The binder covers a mixed surface on a tRNA/rRNA methyltransferase SpoU type domain-containing protein: the exposed edge of a β-strand, hydrophobic side chains on either side of it, and a helix bearing positive charges. The binder is a nanobody, and both chains are numbered sequentially rather than by an antibody convention. All structures and binding outcomes here are computed predictions, with no affinity measurements behind them.

Target sequence: MPDVLRTARRVVVMESVNDHTNIGAIFRSAAALGMDAVLLSPDCADPLYRRSVKVSMGAVFSVPYARLDIWPQGLEAVREAGFRLLALTPGEKARSLDEVAPHRMDRVALMLGAEGAGLSRRALAAADEWVRIPMSHGVDSLNVGAAAAVAFYAVATGRPRE

Starting nanobody: EVQLVESGGGVVQPGRSLRLSCAASGFTLSDHDIHWVRQAPGKGLEWIGNIDPDGDTDFNPSLKSLVTISRDDSTNTLYLQMNSLRAEDTAIYYCAKEGPPDSTPGLEWYKPYWGKGTLVTVSS

In the starting design, the nanobody's CDR3 loop runs along the strand edge, forming backbone hydrogen bonds with target Tyr65, Arg67 and Asp69. Binder His35, Val37, Leu45, Pro112 and Trp114 surround target Phe61, while CDR2 faces target Arg50 and Lys54.

## Candidate 1: Y110G

Predicted binding is improved by Y110G in CDR3, and the mutation is carried forward. Binder Tyr110 lies against target Tyr65 and shares a backbone hydrogen bond with it. Glycine keeps the bond but gives up the ring contact. Elsewhere, binder Ala96 reaches target Phe61, while binder Trp109 and Lys111 lose some contacts. The tyrosine ring is evidently dispensable, and its removal may let the loop settle more comfortably along the strand.

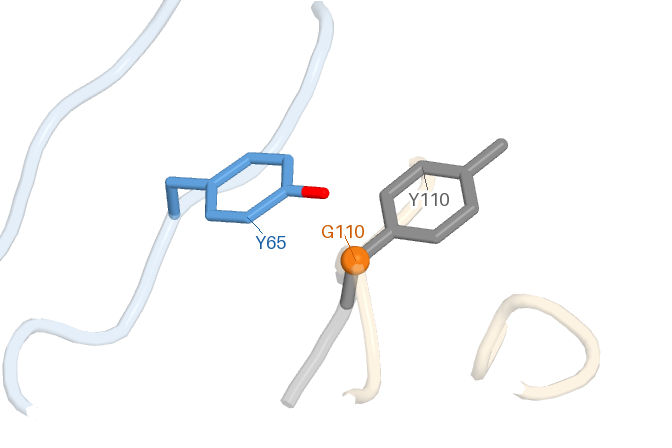
Y110G beside target Tyr65, with the old side chain in gray, the new residue in orange and the target in blue. Each close-up shows one of several predicted models, with close polar atoms joined by dashes; the text goes by what most predictions agree on, which may be fewer bonds.

## Candidate 2: L107F

The CDR3 mutation L107F leaves predicted binding essentially unchanged. Leucine touches target Ala66 and Leu68, and phenylalanine extends that reach to Leu5, Leu39, Ala77 and Val78. Wider hydrophobic contact brings no clear advantage here, so leucine stays.

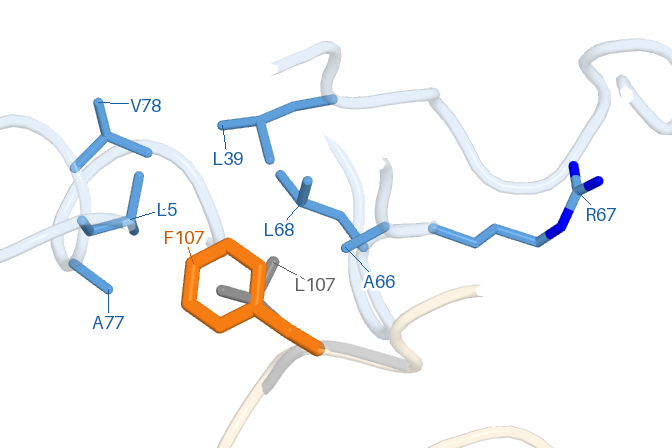
L107F among target Leu5, Leu39, Ala66, Leu68, Ala77 and Val78.

## Candidate 3: F59Y

In CDR2, F59Y is predicted to be harmless but offers no gain, and it is not kept. Either ring only grazes target Lys54, so the added hydroxyl probably has little to act on. A new contact between binder Asp33 and target Arg50 makes no evident difference.

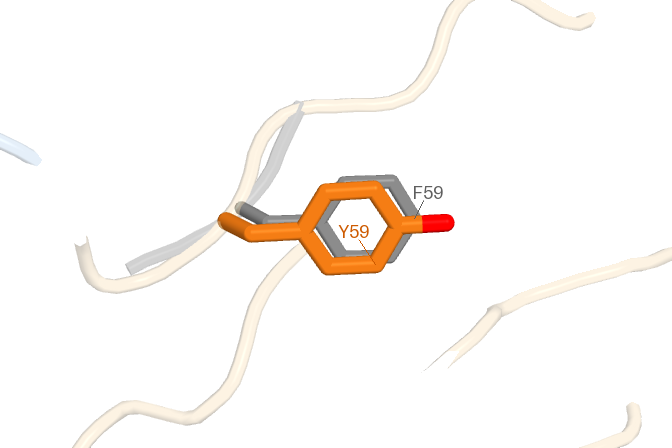
F59Y, with no target residue near enough to be drawn.

## Candidate 4: P112Y

Predicted affinity decreases sharply with P112Y in CDR3, so proline remains. It belongs to the cluster around target Phe61, and with tyrosine in its place the nanobody cannot be positioned reliably. A long aromatic side chain may be too bulky for this space.

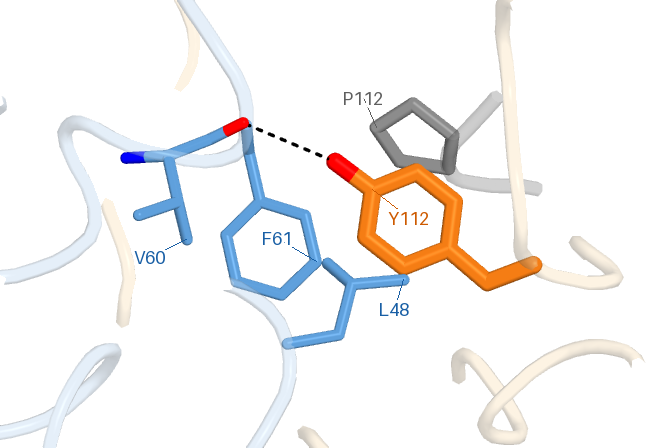
P112Y with target Leu48, Val60 and Phe61.

## Candidate 5: G106S

The predicted effect of G106S, also in CDR3, is strongly negative. Binder Gly106 makes a backbone hydrogen bond with target Asp69, whereas the serine variant yields no trustworthy complex. Glycine can adopt backbone angles that other residues find costly, and the loop may need that freedom here. Glycine is retained.

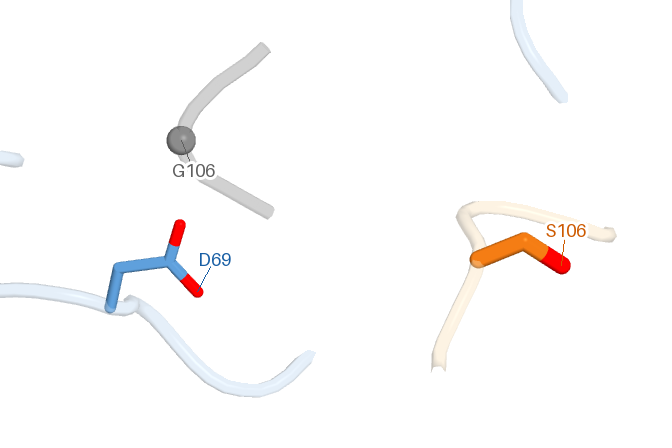
G106S near target Asp69, with the variant laid onto the earlier design's pose.

## Candidate 6: E98P

With E98P near the start of CDR3, predicted binding is about the same. Glutamate touches target Leu48 but sits near the like charge of target Asp46. Proline keeps the contact and removes the charge without benefit, which suggests that the repulsion is minor or its relief is offset. The best design so far keeps glutamate.

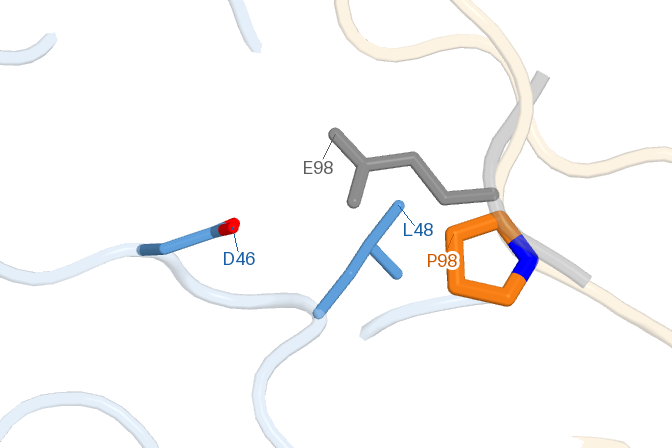
E98P next to target Asp46 and Leu48.

## Candidate 7: E108R

Predicted binding is weaker with the CDR3 charge reversal E108R, which is set aside. The backbone hydrogen bond to target Arg67 survives. Arginine adds a salt bridge to target Asp69 but also brings its positive charge close to Arg67, and in this design the cost may outweigh the gain.

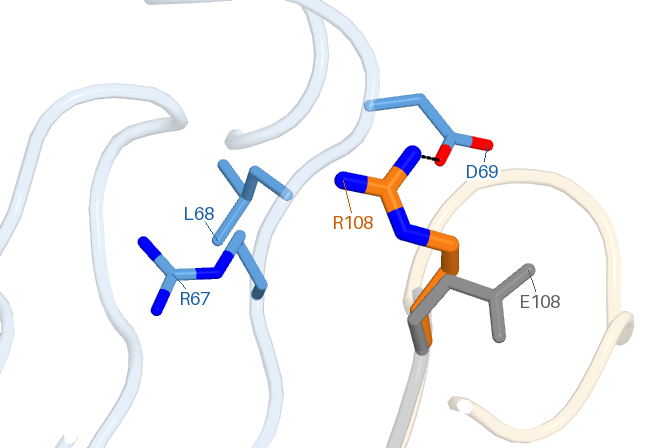
E108R alongside target Arg67, Leu68 and Asp69.

## Candidate 8: N50D

The CDR2 mutation N50D is predicted to be helpful and joins Y110G in the best design so far. Before the change, binder Asn50 makes only glancing contact with target Arg50. Aspartate, similar in size but negatively charged, rests against that arginine and forms a salt bridge. Binder Asp33 and Asp52 also gain contact with it, and binder Asp56 gains a backbone hydrogen bond. The likely benefit is a better organized acidic cradle for the positive side chain.

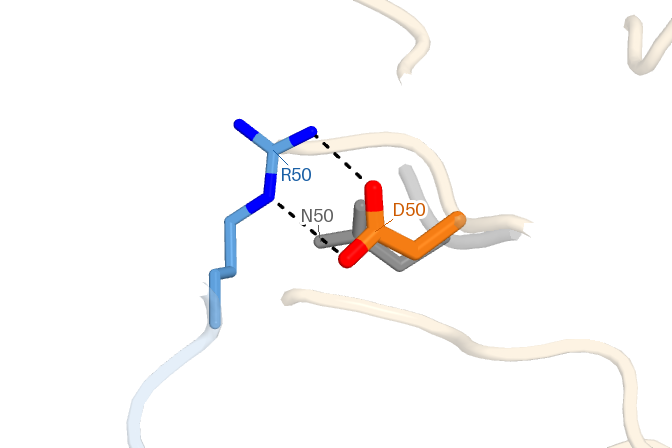
Binder mutation N50D beside target Arg50.

## Candidate 9: H35W

Predicted binding is greatly reduced by H35W in CDR1. Histidine fits against target Val53 and Phe61, but the tryptophan variant has no dependable placement on the target. Its double ring probably crowds this part of the interface, and histidine stays.

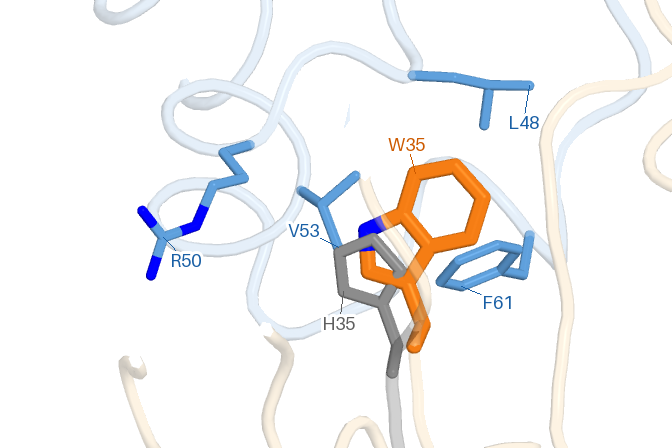
H35W with target Leu48, Arg50, Val53 and Phe61.

## Candidate 10: E108D

Shortening a CDR3 side chain through E108D is predicted to be very harmful, and the mutation is dropped. Binder Glu108 pairs its backbone with that of target Arg67, while with aspartate the whole binding arrangement becomes uncertain. Charge is conserved, so one possible cause is aspartate's poorer fit to an extended, strand-like backbone.

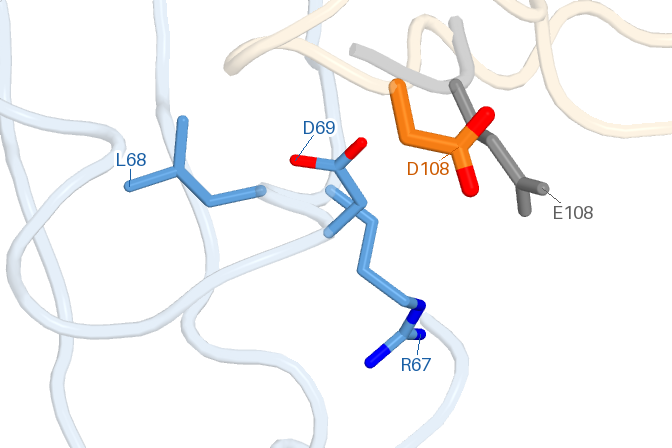
E108D near target Arg67, Leu68 and Asp69.

## Candidate 11: G110H

Predicted affinity decreases steeply when G110H puts a ring back at this CDR3 position. Histidine keeps the backbone hydrogen bond to target Tyr65 and adds side-chain contact with it, and binder Trp109 regains target Leu39. These contacts do not explain the loss. Since both tyrosine and histidine fare worse than glycine, a ring here may strain the loop. Glycine is kept.

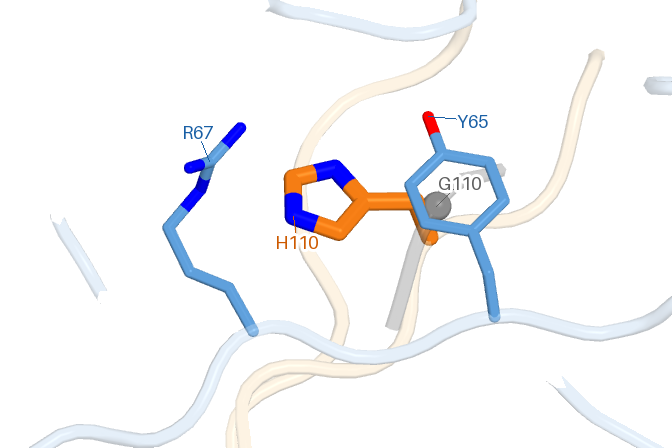
G110H beside target Tyr65 and Arg67.

## Candidate 12: E98L

For E98L in CDR3, the predicted effect is strongly negative, so glutamate stays again. It contacts target Leu48 close to Asp46, where a neutral, hydrophobic replacement might seem suitable, yet the leucine variant gives no reliable complex. Proline is tolerated here, so loss of charge alone is an unlikely cause. Leucine's shape may be the difficulty.

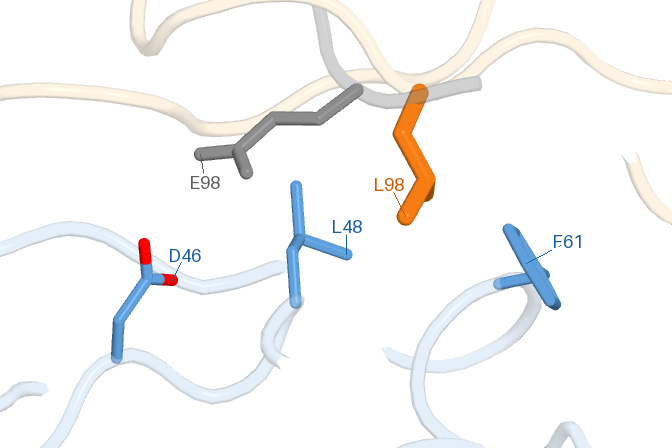
E98L with target Asp46, Leu48 and Phe61.

## Candidate 13: W109L

The CDR3 mutation W109L makes predicted binding far weaker and is not adopted. Tryptophan spreads across target Met1, Val4, Leu5, Pro64, Tyr65 and Ala66, linking the N-terminal segment to the strand. With leucine, no convincing bound arrangement emerges, presumably because a smaller side chain cannot span this broad patch.

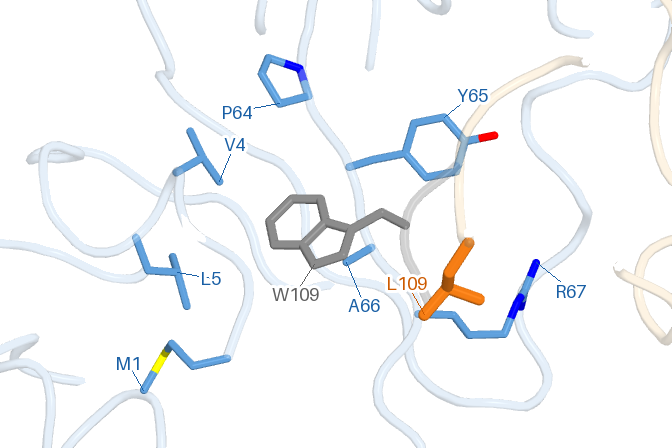
W109L among target Met1, Val4, Leu5, Pro64, Tyr65 and Ala66.

## Candidate 14: P112I

Predicted affinity increases with P112I in CDR3, which becomes part of the best design so far. Isoleucine preserves proline's contact with target Phe61 and also reaches target Leu48, although binder Ala96 loses touch with Phe61. Taken with the tyrosine result, this suggests room for a branched aliphatic side chain but not for a large aromatic one.

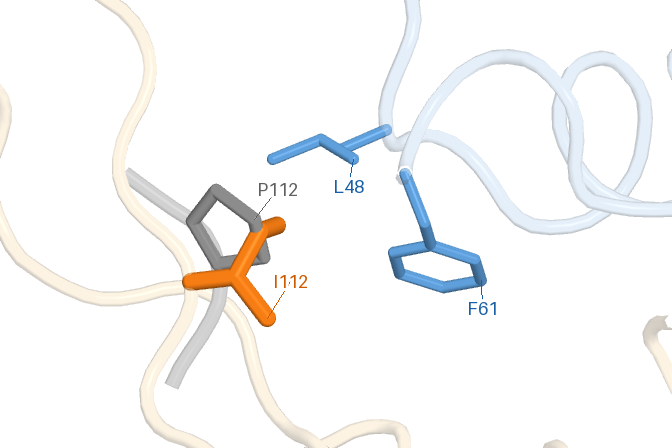
P112I next to target Leu48 and Phe61.

## Candidate 15: D33Y

In CDR1, D33Y has a roughly neutral predicted effect and is not carried forward. Both residues lie against target Arg50. Binder Asp58 gains contact with that arginine as binder Asp50 loses its close fit, and binder Pro61 and Trp109 pick up target Lys54 and Leu39, respectively. The rearrangement appears to bring no net benefit.

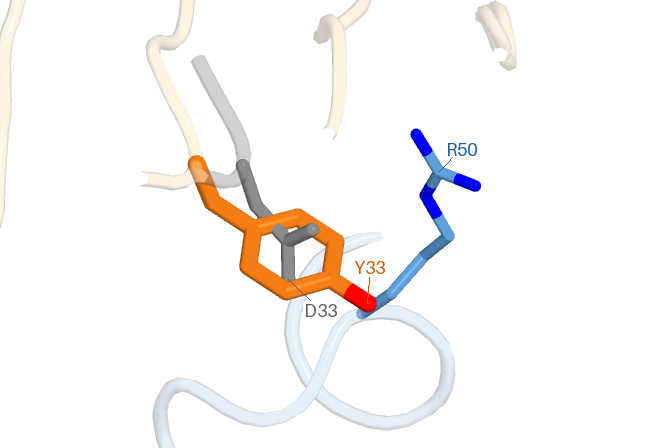
D33Y beside target Arg50.

## Candidate 16: E108R

Made in a design that now includes N50D and P112I, E108R leaves predicted binding about unchanged. Arginine again keeps the backbone bond to target Arg67, approaches its like charge and forms a salt bridge with target Asp69. This time the glutamate it replaces sits close to Asp69, so one repulsion is traded for another, which may explain the milder outcome. Glutamate remains.

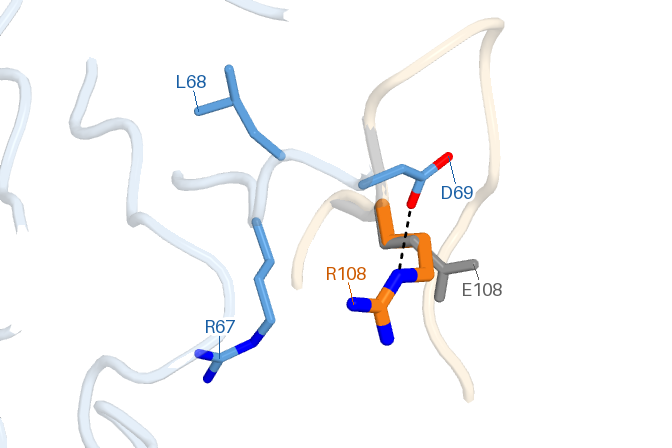
E108R with target Arg67, Leu68 and Asp69.

## Candidate 17: D52S

The CDR2 mutation D52S is predicted to be harmless, with no advantage to carry forward. Serine still touches target Arg50 but cannot form aspartate's salt bridge, and binder Asn60 loses contact with target Met57. Neighboring acidic residues, including binder Asp50, may be enough to satisfy the arginine.

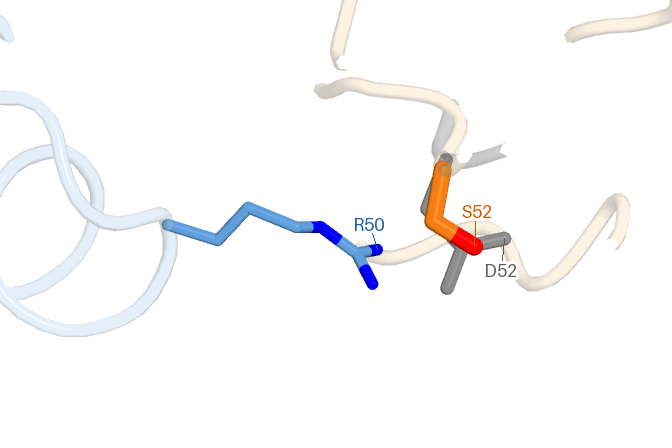
D52S next to target Arg50.

## Candidate 18: E108S

Predicted binding is much the same with E108S in CDR3, so glutamate is kept. Serine maintains the backbone hydrogen bond to target Arg67 and removes the negative charge near target Asp69, while binder Asn60 parts from target Met57. Across the variants at this position, backbone pairing seems to matter more than any particular charge.

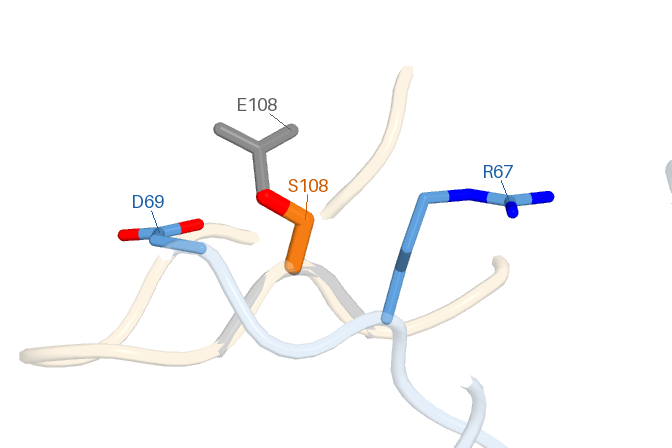
E108S near target Arg67 and Asp69.

## What the target asks of a binder

The best design overall is candidate 14, which combines Y110G, N50D and P112I. Its predicted binding is far stronger than that of the starting design, and its interface is modelled with confidence.

Final nanobody: EVQLVESGGGVVQPGRSLRLSCAASGFTLSDHDIHWVRQAPGKGLEWIGDIDPDGDTDFNPSLKSLVTISRDDSTNTLYLQMNSLRAEDTAIYYCAKEGPPDSTPGLEWGKIYWGKGTLVTVSS

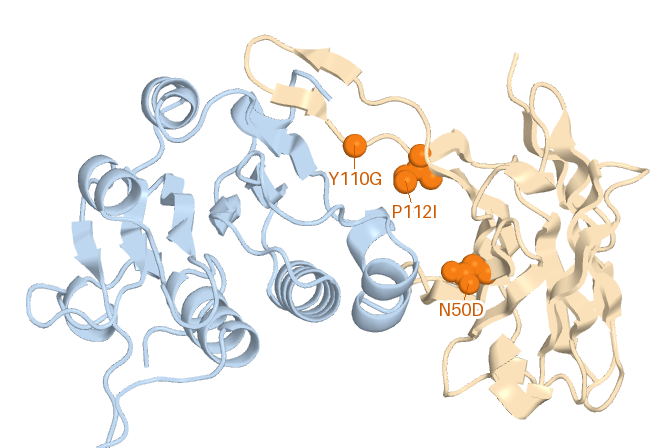
The final complex, with the target in pale blue, the binder in pale orange and the residues changed by N50D, Y110G and P112I as orange spheres.

Along the strand edge, the predictions favor a CDR3 that pairs its backbone with target Tyr65, Arg67 and Asp69. Glycine is preferred at binder positions 106 and 110, with the broad ring of Trp109 covering the adjacent hydrophobic patch. Binder position 107 accepts leucine or phenylalanine. Position 108 accepts glutamate or serine, whereas arginine is neutral at best and aspartate is strongly disfavored.

Around target Phe61 and Leu48, they favor a close, largely hydrophobic fit from binder His35, Val37, Leu45, Ile112 and Trp114. At the basic helix they favor acidic partners, especially binder Asp50 for target Arg50, while the charge on binder Asp52 appears dispensable. Binder Trp47 and Asp58 also engage this helix in the model, though neither is varied.

The predictions argue against large rings at binder positions 35 and 112, a ring at 110, serine at 106, and leucine at 98 or 109. They also show that an added contact or salt bridge is no assurance of stronger predicted binding.